# Mutating a nanobody against a bacterial ABM domain-containing protein

The target is a bacterial ABM domain-containing protein.

Target sequence: MIALVVTINIKPGFKDQFMASMMGDARGSNNDEPGCLRFDVLQDNEDENQIHLYEIYKDDAAVEAHRNAPHYVKWREECKDWFATENVRRLATPVYPPPEKWEKRAPVD

Starting nanobody, numbered sequentially rather than by an antibody scheme: EVQLVESGGGLVQPGRSLTLSCAASGFTVSDYVMGWYRQAPGKQRELVAAIYKRYTSYADSVKGRFTISRDNAKNSIYLQMNSLRPEDTALYYCARIEYSYDDDLKIYWGQGTQVTVSS

Predicted complex (target, then binder):
Amino acid sequence: MIALVVTINIKPGFKDQFMASMMGDARGSNNDEPGCLRFDVLQDNEDENQIHLYEIYKDDAAVEAHRNAPHYVKWREECKDWFATENVRRLATPVYPPPEKWEKRAPVD
Amino acid sequence: EVQLVESGGGLVQPGRSLTLSCAASGFTVSDYVMGWYRQAPGKQRELVAAIYKRYTSYADSVKGRFTISRDNAKNSIYLQMNSLRPEDTALYYCARIEYSYDDDLKIYWGQGTQVTVSS
């Protein structure tokens, strides 16, 4: 089980377009990827142009499946010129809840 | 060796339809993200549609008008383009799209097929 914690800095002036595209990746990941257990998009409380992603994958193969998802490719291509900085990514191992308590989230619109 | 060969482009009137085809060799199309990009004169190349297994995505500008599909027996992908508009005029490219685990991008391109929509 793998957690990805990602911080994204959006170019000033592109927040609305970025967030519209980001919702496509979030919905696709949550709803269409069997190995994506969580995909949460979080607004930073201090910087309106910063967001955080909290992603949980079943295994490495699920991360690879996410990279190969058409909704991920669409998001990356639409947003390619709207990242202000290189994304900061942290790989982590979920400790709590314990692995047997994780269930895939129900589809969300 | 990876090869992508597009066909089916042409000159059409607005509101008409075209089907683009892409024959792949050197790999199995169902194993990868496949897509169609387009490049209008003076514009950047943009993703139009992508397909992987049963999942698809579309640029907002073509959603509802264009349909990507795959024929595994012919090792090919297609783009059905309906209700064509002058702004769809572009060179259309077939692509194999790979984002690595580490988020590195690699794209294999075809040579392109021209679509011109003109009143």

Every structure and binding outcome here comes from computation, not from experiment.

Trial 1. I97H+D103N is computed to be strongly unfavorable. In the starting nanobody's CDR3, I97 rests on target V73, while D103 forms salt bridges with target R67 and R76 and a hydrogen bond with target Y72. The mutations make one site more polar and neutralize the other, but the variant has no reliable pose to show which matters more.

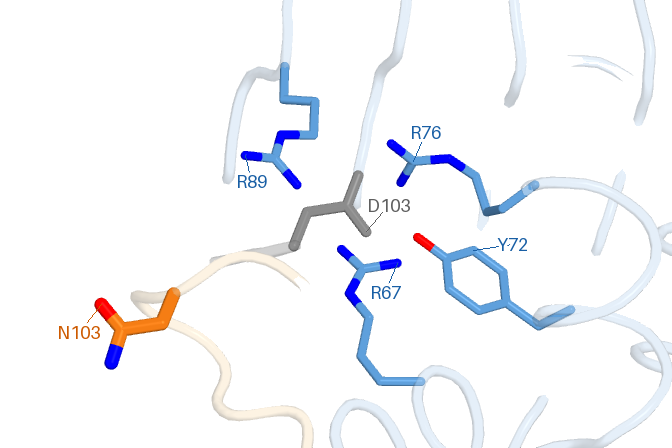
D103N laid onto the earlier pose near target R67, Y72, R76 and R89, with the old side chain gray, the new one orange and target residues blue. Only one of the repeated predictions is pictured each time, with dashes for its possible hydrogen bonds; the text counts only contacts that most of the models share.

Trial 2. With Y52F+S100R, computed binding goes down. In CDR2, F52 keeps the tyrosine's contacts with target N68 and P70. The visible damage is in CDR3, where position 100 loses its backbone hydrogen bond to target R67 and neighboring Y101 lets go of target D60 and V63.

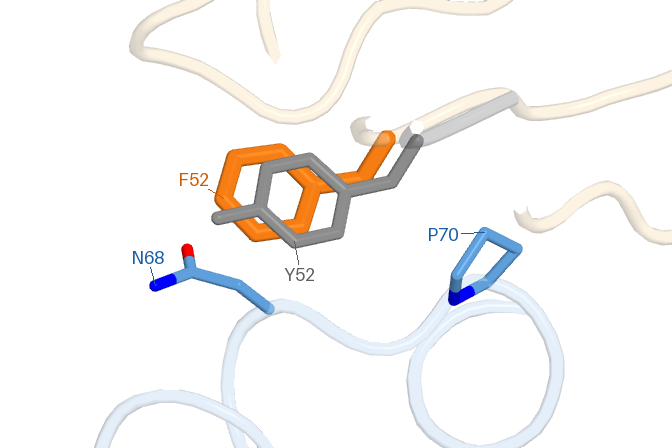
Y52F beside target N68 and P70.

Trial 3. Y55L is predicted to stabilize the complex and becomes the running best. This CDR2 leucine still sits against target D32 and P70, though it gives up the tyrosine's hydrogen bond to the D32 backbone. That bond appears dispensable, but the contacts do not explain why leucine does better.

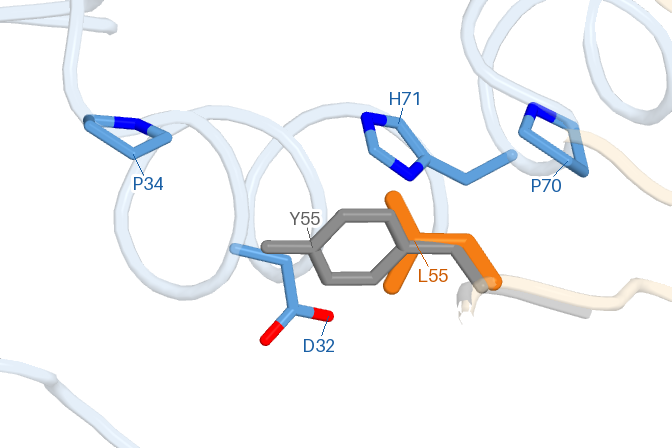
Y55L with target D32, P34, P70 and H71.

Trial 4. Predicted affinity is much lower with V33I+L55Y, and the variant cannot be placed with confidence. In CDR1, V33 had touched target N68. Since L55Y merely restores the starting residue, the lost pose points to isoleucine, whose shape may fit poorly here.

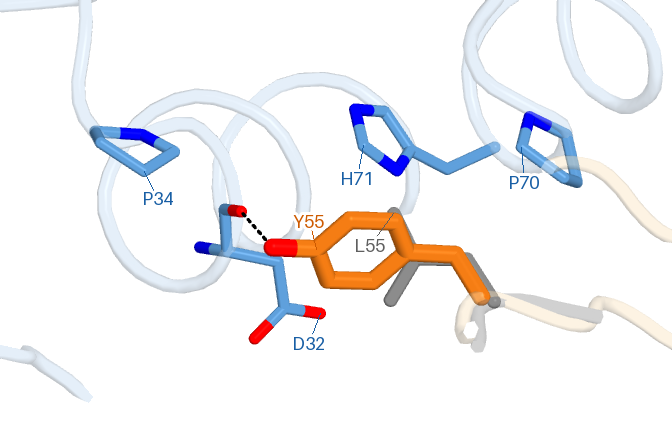
L55Y with target D32, P34, P70 and H71.

Trial 5. Y52R+Y101R is computed to be unfavorable. Binder R52 still lies against target N68 and P70. Binder R101 keeps the backbone hydrogen bond to target R67 but loses the tyrosine's contacts with target D60, V63 and L91. Neither arginine can be blamed alone.

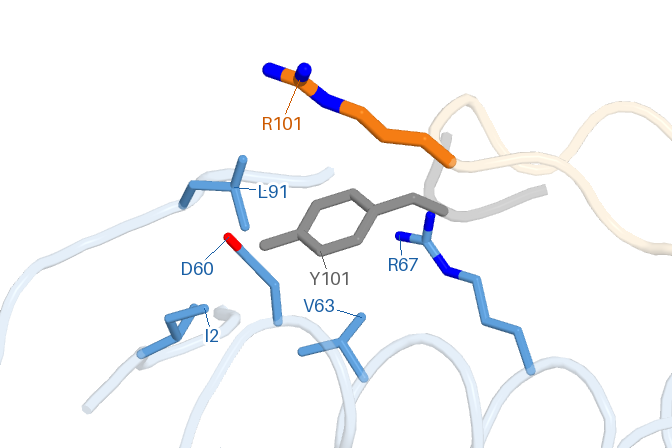
Y101R among target I2, D60, V63, R67 and L91.

Trial 6. Y58D+Y101G is predicted to destabilize the complex. Both positions keep their backbone hydrogen bonds, to target K74 and R67 respectively. However, glycine removes the ring's packing at 101, and binder Y99, S100 and D103 each lose a contact with target R67, which suggests a looser CDR3.

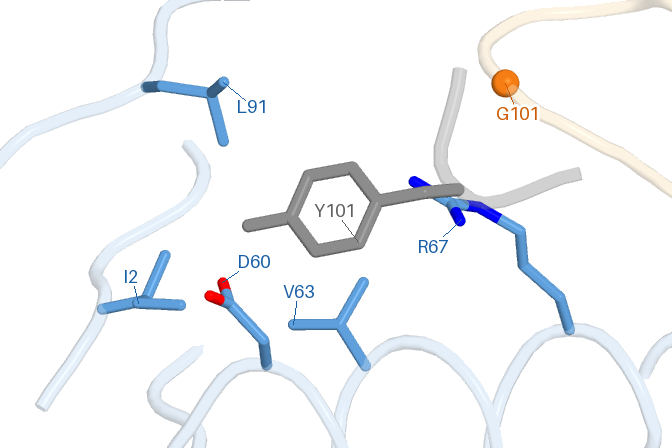
Y101G among target I2, D60, V63, R67 and L91.

Trial 7. Computed binding goes down with S57T+D103L. In CDR2, T57 stays against target P70 and K74 but lacks the serine's hydrogen bond to the P70 backbone. Binder L103 trades the aspartate's salt bridges and its bond to target Y72 for packing and a backbone hydrogen bond with target R76. Either change could be costly.

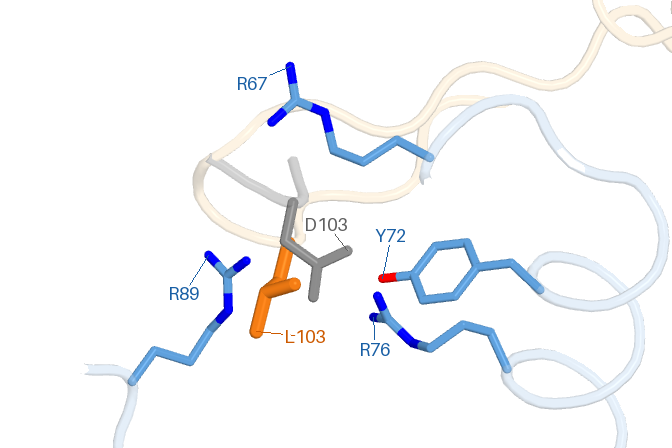
D103L near target R67, Y72, R76 and R89.

Trial 8. For S57G+D102E, predicted affinity is lower. Binder G57 loses the serine's hydrogen bond and only grazes target P70. Binder D102 had little contact with target R89, and E102 finds no lasting partner, so the missing serine seems the likelier cause.

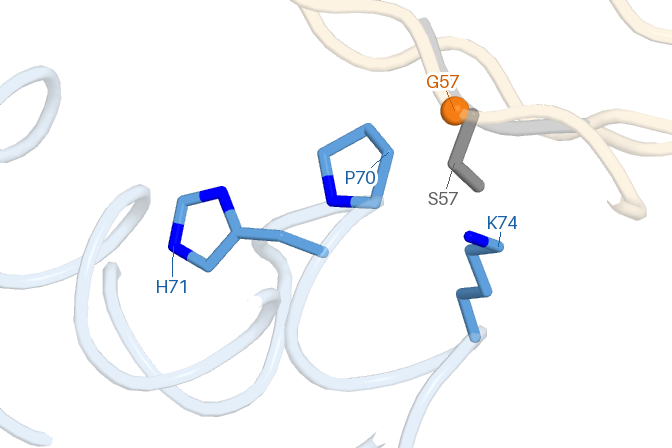
S57G beside target P70, H71 and K74.

Trial 9. T56L+S57L is predicted to destabilize the complex severely, leaving no trustworthy pose. Binder T56 had only brushed target P70, whereas S57 was hydrogen-bonded to its backbone. A leucine side chain cannot make that bond and may be too bulky for the site.

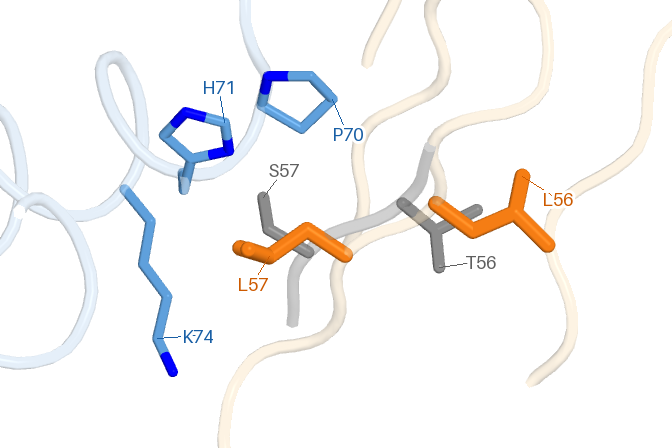
T56L+S57L with target P70, H71 and K74.

Trial 10. With S57R+S100Q, computed binding goes down sharply. The original serines hydrogen-bond to target P70 and R67 respectively. Their replacements are much longer and could crowd the interface, although without a dependable pose this remains a guess.

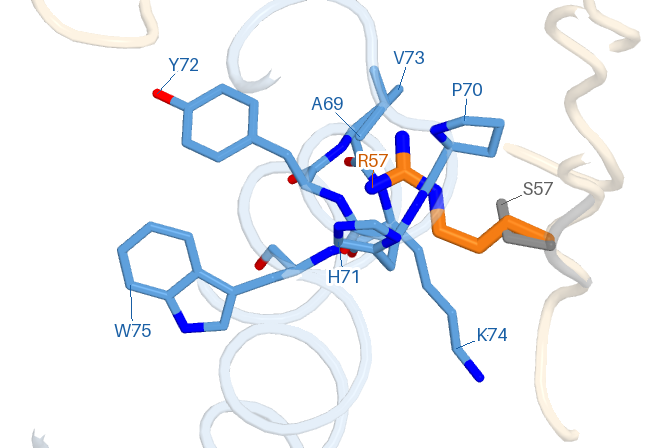
S57R laid onto the earlier pose, alongside target residues A69 through W75.

Trial 11. V33E is computed to be highly unfavorable, and no convincing pose emerges. Valine had offered target N68 a small nonpolar surface. A plausible reading is that glutamate would have to shed water here without a positive partner to compensate.

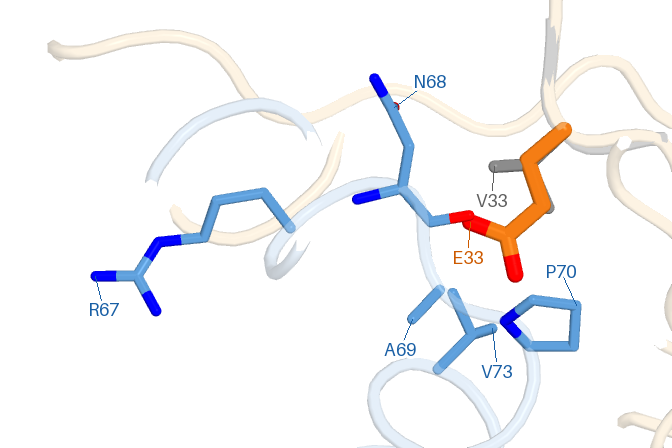
V33E laid onto the earlier pose, near target R67, N68, P70 and V73.

Trial 12. Y58G leaves predicted affinity essentially unchanged, and the running best keeps its tyrosine. This CDR2 position bonds to target K74 through its backbone, which glycine also does. The ring seems to contribute little to the interface.

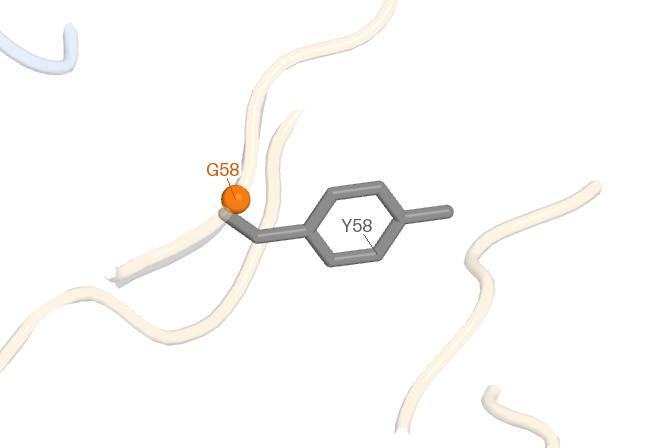
Y58G, with no target residue near enough to be drawn.

Trial 13. Predicted affinity is far lower for T56N+S57N. Binder N56 hardly reaches target P70, much like the threonine before it. Binder N57 still touches target P70 and K74, but the hydrogen bond is gone despite its polar side chain. In CDR3, Y101 also loses its backbone bond to target R67.

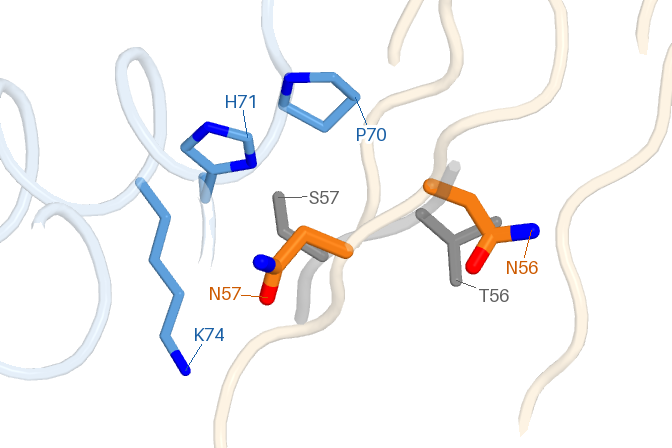
T56N+S57N with target P70, H71 and K74.

Trial 14. Y101R+D103F is computed to be favorable, and both mutations join Y55L in the running best. Binder F103 gives up the salt bridges, nestles against target L4, R67, Y72 and R89, and bonds through its backbone to target R76. Binder R101 makes only glancing contact with target D60 and R67, while binder Y52 and Y99 gain hydrogen bonds to target N68 and R67 respectively. Arginines offer flat faces and hydrocarbon stems that suit an aromatic ring, which may explain the gain, though the mutations are not separated here.

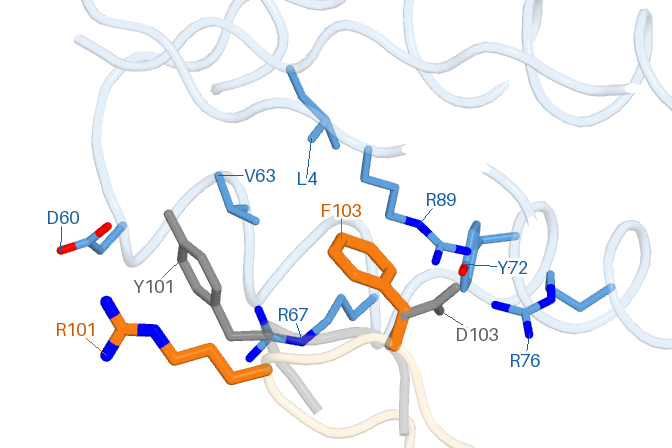
Y101R+D103F among target L4, D60, R67, Y72, R76 and R89.

Trial 15. Computed binding goes down with Y99L. This CDR3 leucine keeps touching target R67 and Y72 but no longer reaches V73 or R76. Its backbone bond to target R67 disappears, as does the bond from binder Y52 to target N68. The site appears to need the breadth of an aromatic ring.

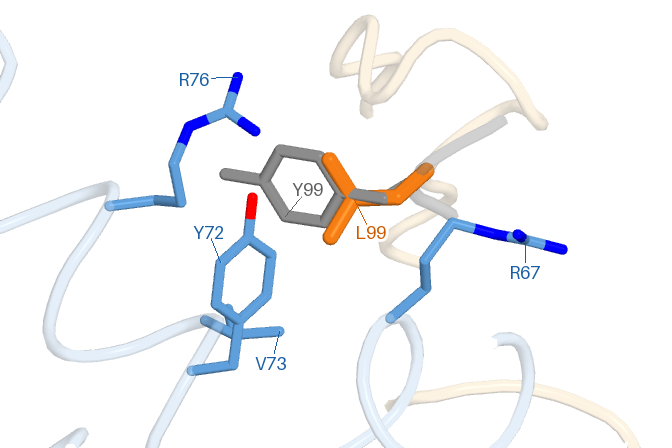
Y99L against target R67, Y72, V73 and R76.

Trial 16. V33S+R101Y is predicted to destabilize the complex. Binder S33 adds a hydrogen bond to the backbone of target N68, and binder Y101 now engages target R89. Other bonds form to target E77, but binder Y99 and S100 lose contacts with target R67, and binder Y52 loses its bond to target N68. The new bonds apparently fail to repay those losses.

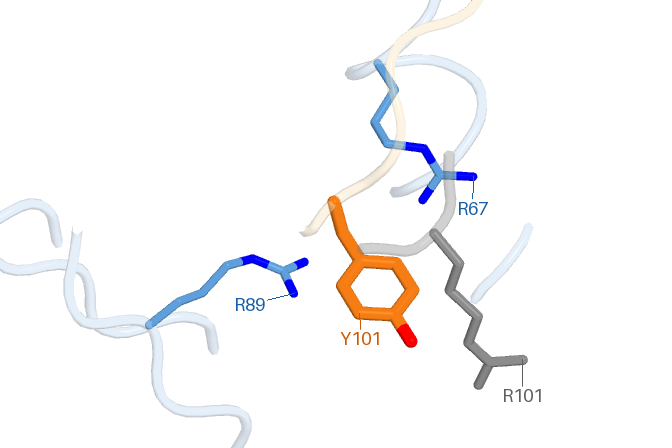
R101Y near target R67 and R89, with the old binder laid onto the new pose.

Trial 17. With Y52A+S57V, predicted affinity is lower. Binder A52 retains target P70 but cannot reach N68. Binder V57 adds contact with target H71 while forfeiting the hydrogen bond to the P70 backbone, and binder A50 slips off that proline. Both mutations plausibly weaken the hold of CDR2.

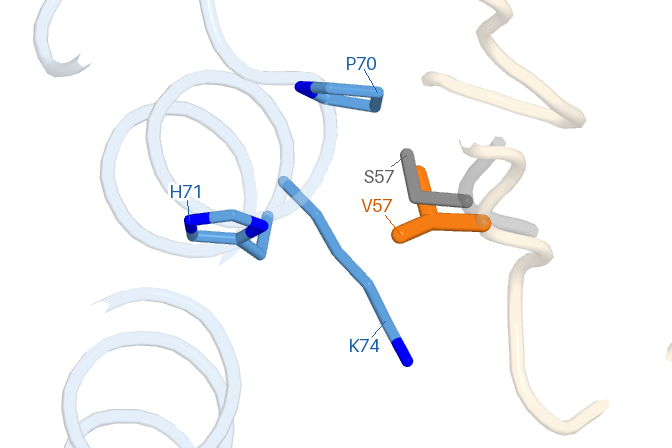
S57V beside target P70, H71 and K74.

Trial 18. L55Y+F103D is computed to be very unfavorable. Binder Y55 regains its bond to the backbone of target D32, and binder D103 forms salt bridges with target R67, R76 and R89. Gone are the ring's packing against target L4, R67 and Y72 and the bonds that binder Y52 and Y99 gained in trial 14. Taken together, these two sites seem to prefer nonpolar packing to polar pairing.

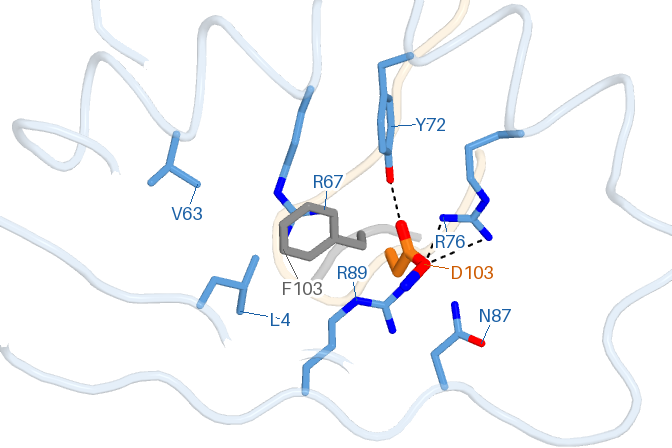
F103D among target L4, R67, Y72, R76 and R89.

Trial 19. Computed binding goes up with V33L+Y99F, and both mutations are carried forward. Binder L33 keeps target N68 and extends to P70 and V73. Binder F99 preserves the ring's packing against target R67, Y72, V73 and R76, though not the backbone bond to R67. Framework Y37 gains packing and a hydrogen bond with target E77, while binder Y52 loses its bond to target N68. Broader nonpolar contact may be the benefit, but the credit belongs to the pair.

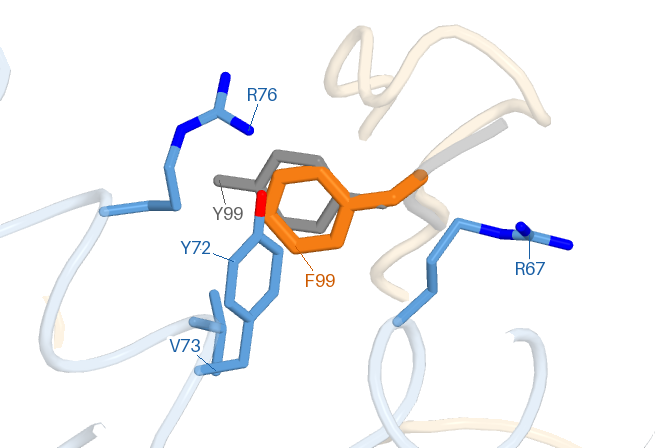
Y99F against target R67, Y72, V73 and R76.

The best design overall comes from trial 19 and carries V33L+Y55L+Y99F+Y101R+D103F. Its predicted affinity is far higher than that of the starting nanobody, and its interface is modelled with confidence.

Final sequence: EVQLVESGGGLVQPGRSLTLSCAASGFTVSDYLMGWYRQAPGKQRELVAAIYKRLTSYADSVKGRFTISRDNAKNSIYLQMNSLRPEDTALYYCARIEFSRDFDLKIYWGQGTQVTVSS

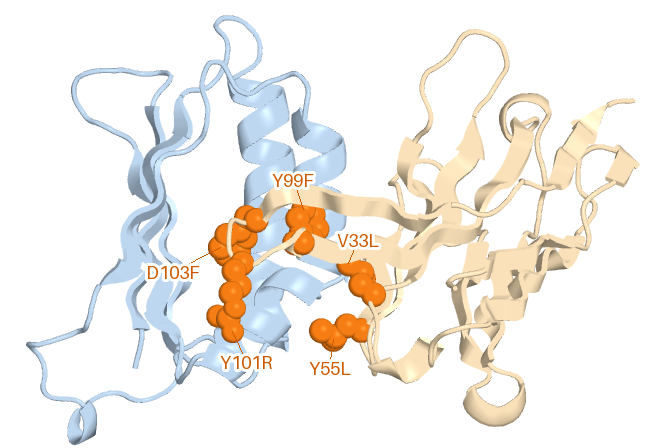
The final complex, with the target pale blue, the binder pale orange and the side chains that differ from the start as orange spheres.

The predictions favor a binder that covers the target's largely helical stretch from R67 to E77 with well-fitted nonpolar side chains. In CDR3, that means aromatic rings at 99 and 103, even though the target arginines around 103 seem to invite an acid. Position 101 is less settled, since its arginine arrives together with F103 and ends up near the like charge of target R67.

Around target P70, the predictions favor leucine at binder positions 33 and 55, with Y52 retained and a small hydrogen-bonding serine at 57. Binder Y37, L47 and I97 add packing along target V73, K74 and E77, while binder positions 58 and 100 contribute through their backbones.

The computed results argue against glutamate or isoleucine at 33, leucine at 99, and restoring Y55 and D103 together. They also discourage replacing S57: every variant that does so fares worse, although each carries a second mutation. Extra hydrogen bonds or salt bridges are not enough in themselves to raise predicted affinity for this target.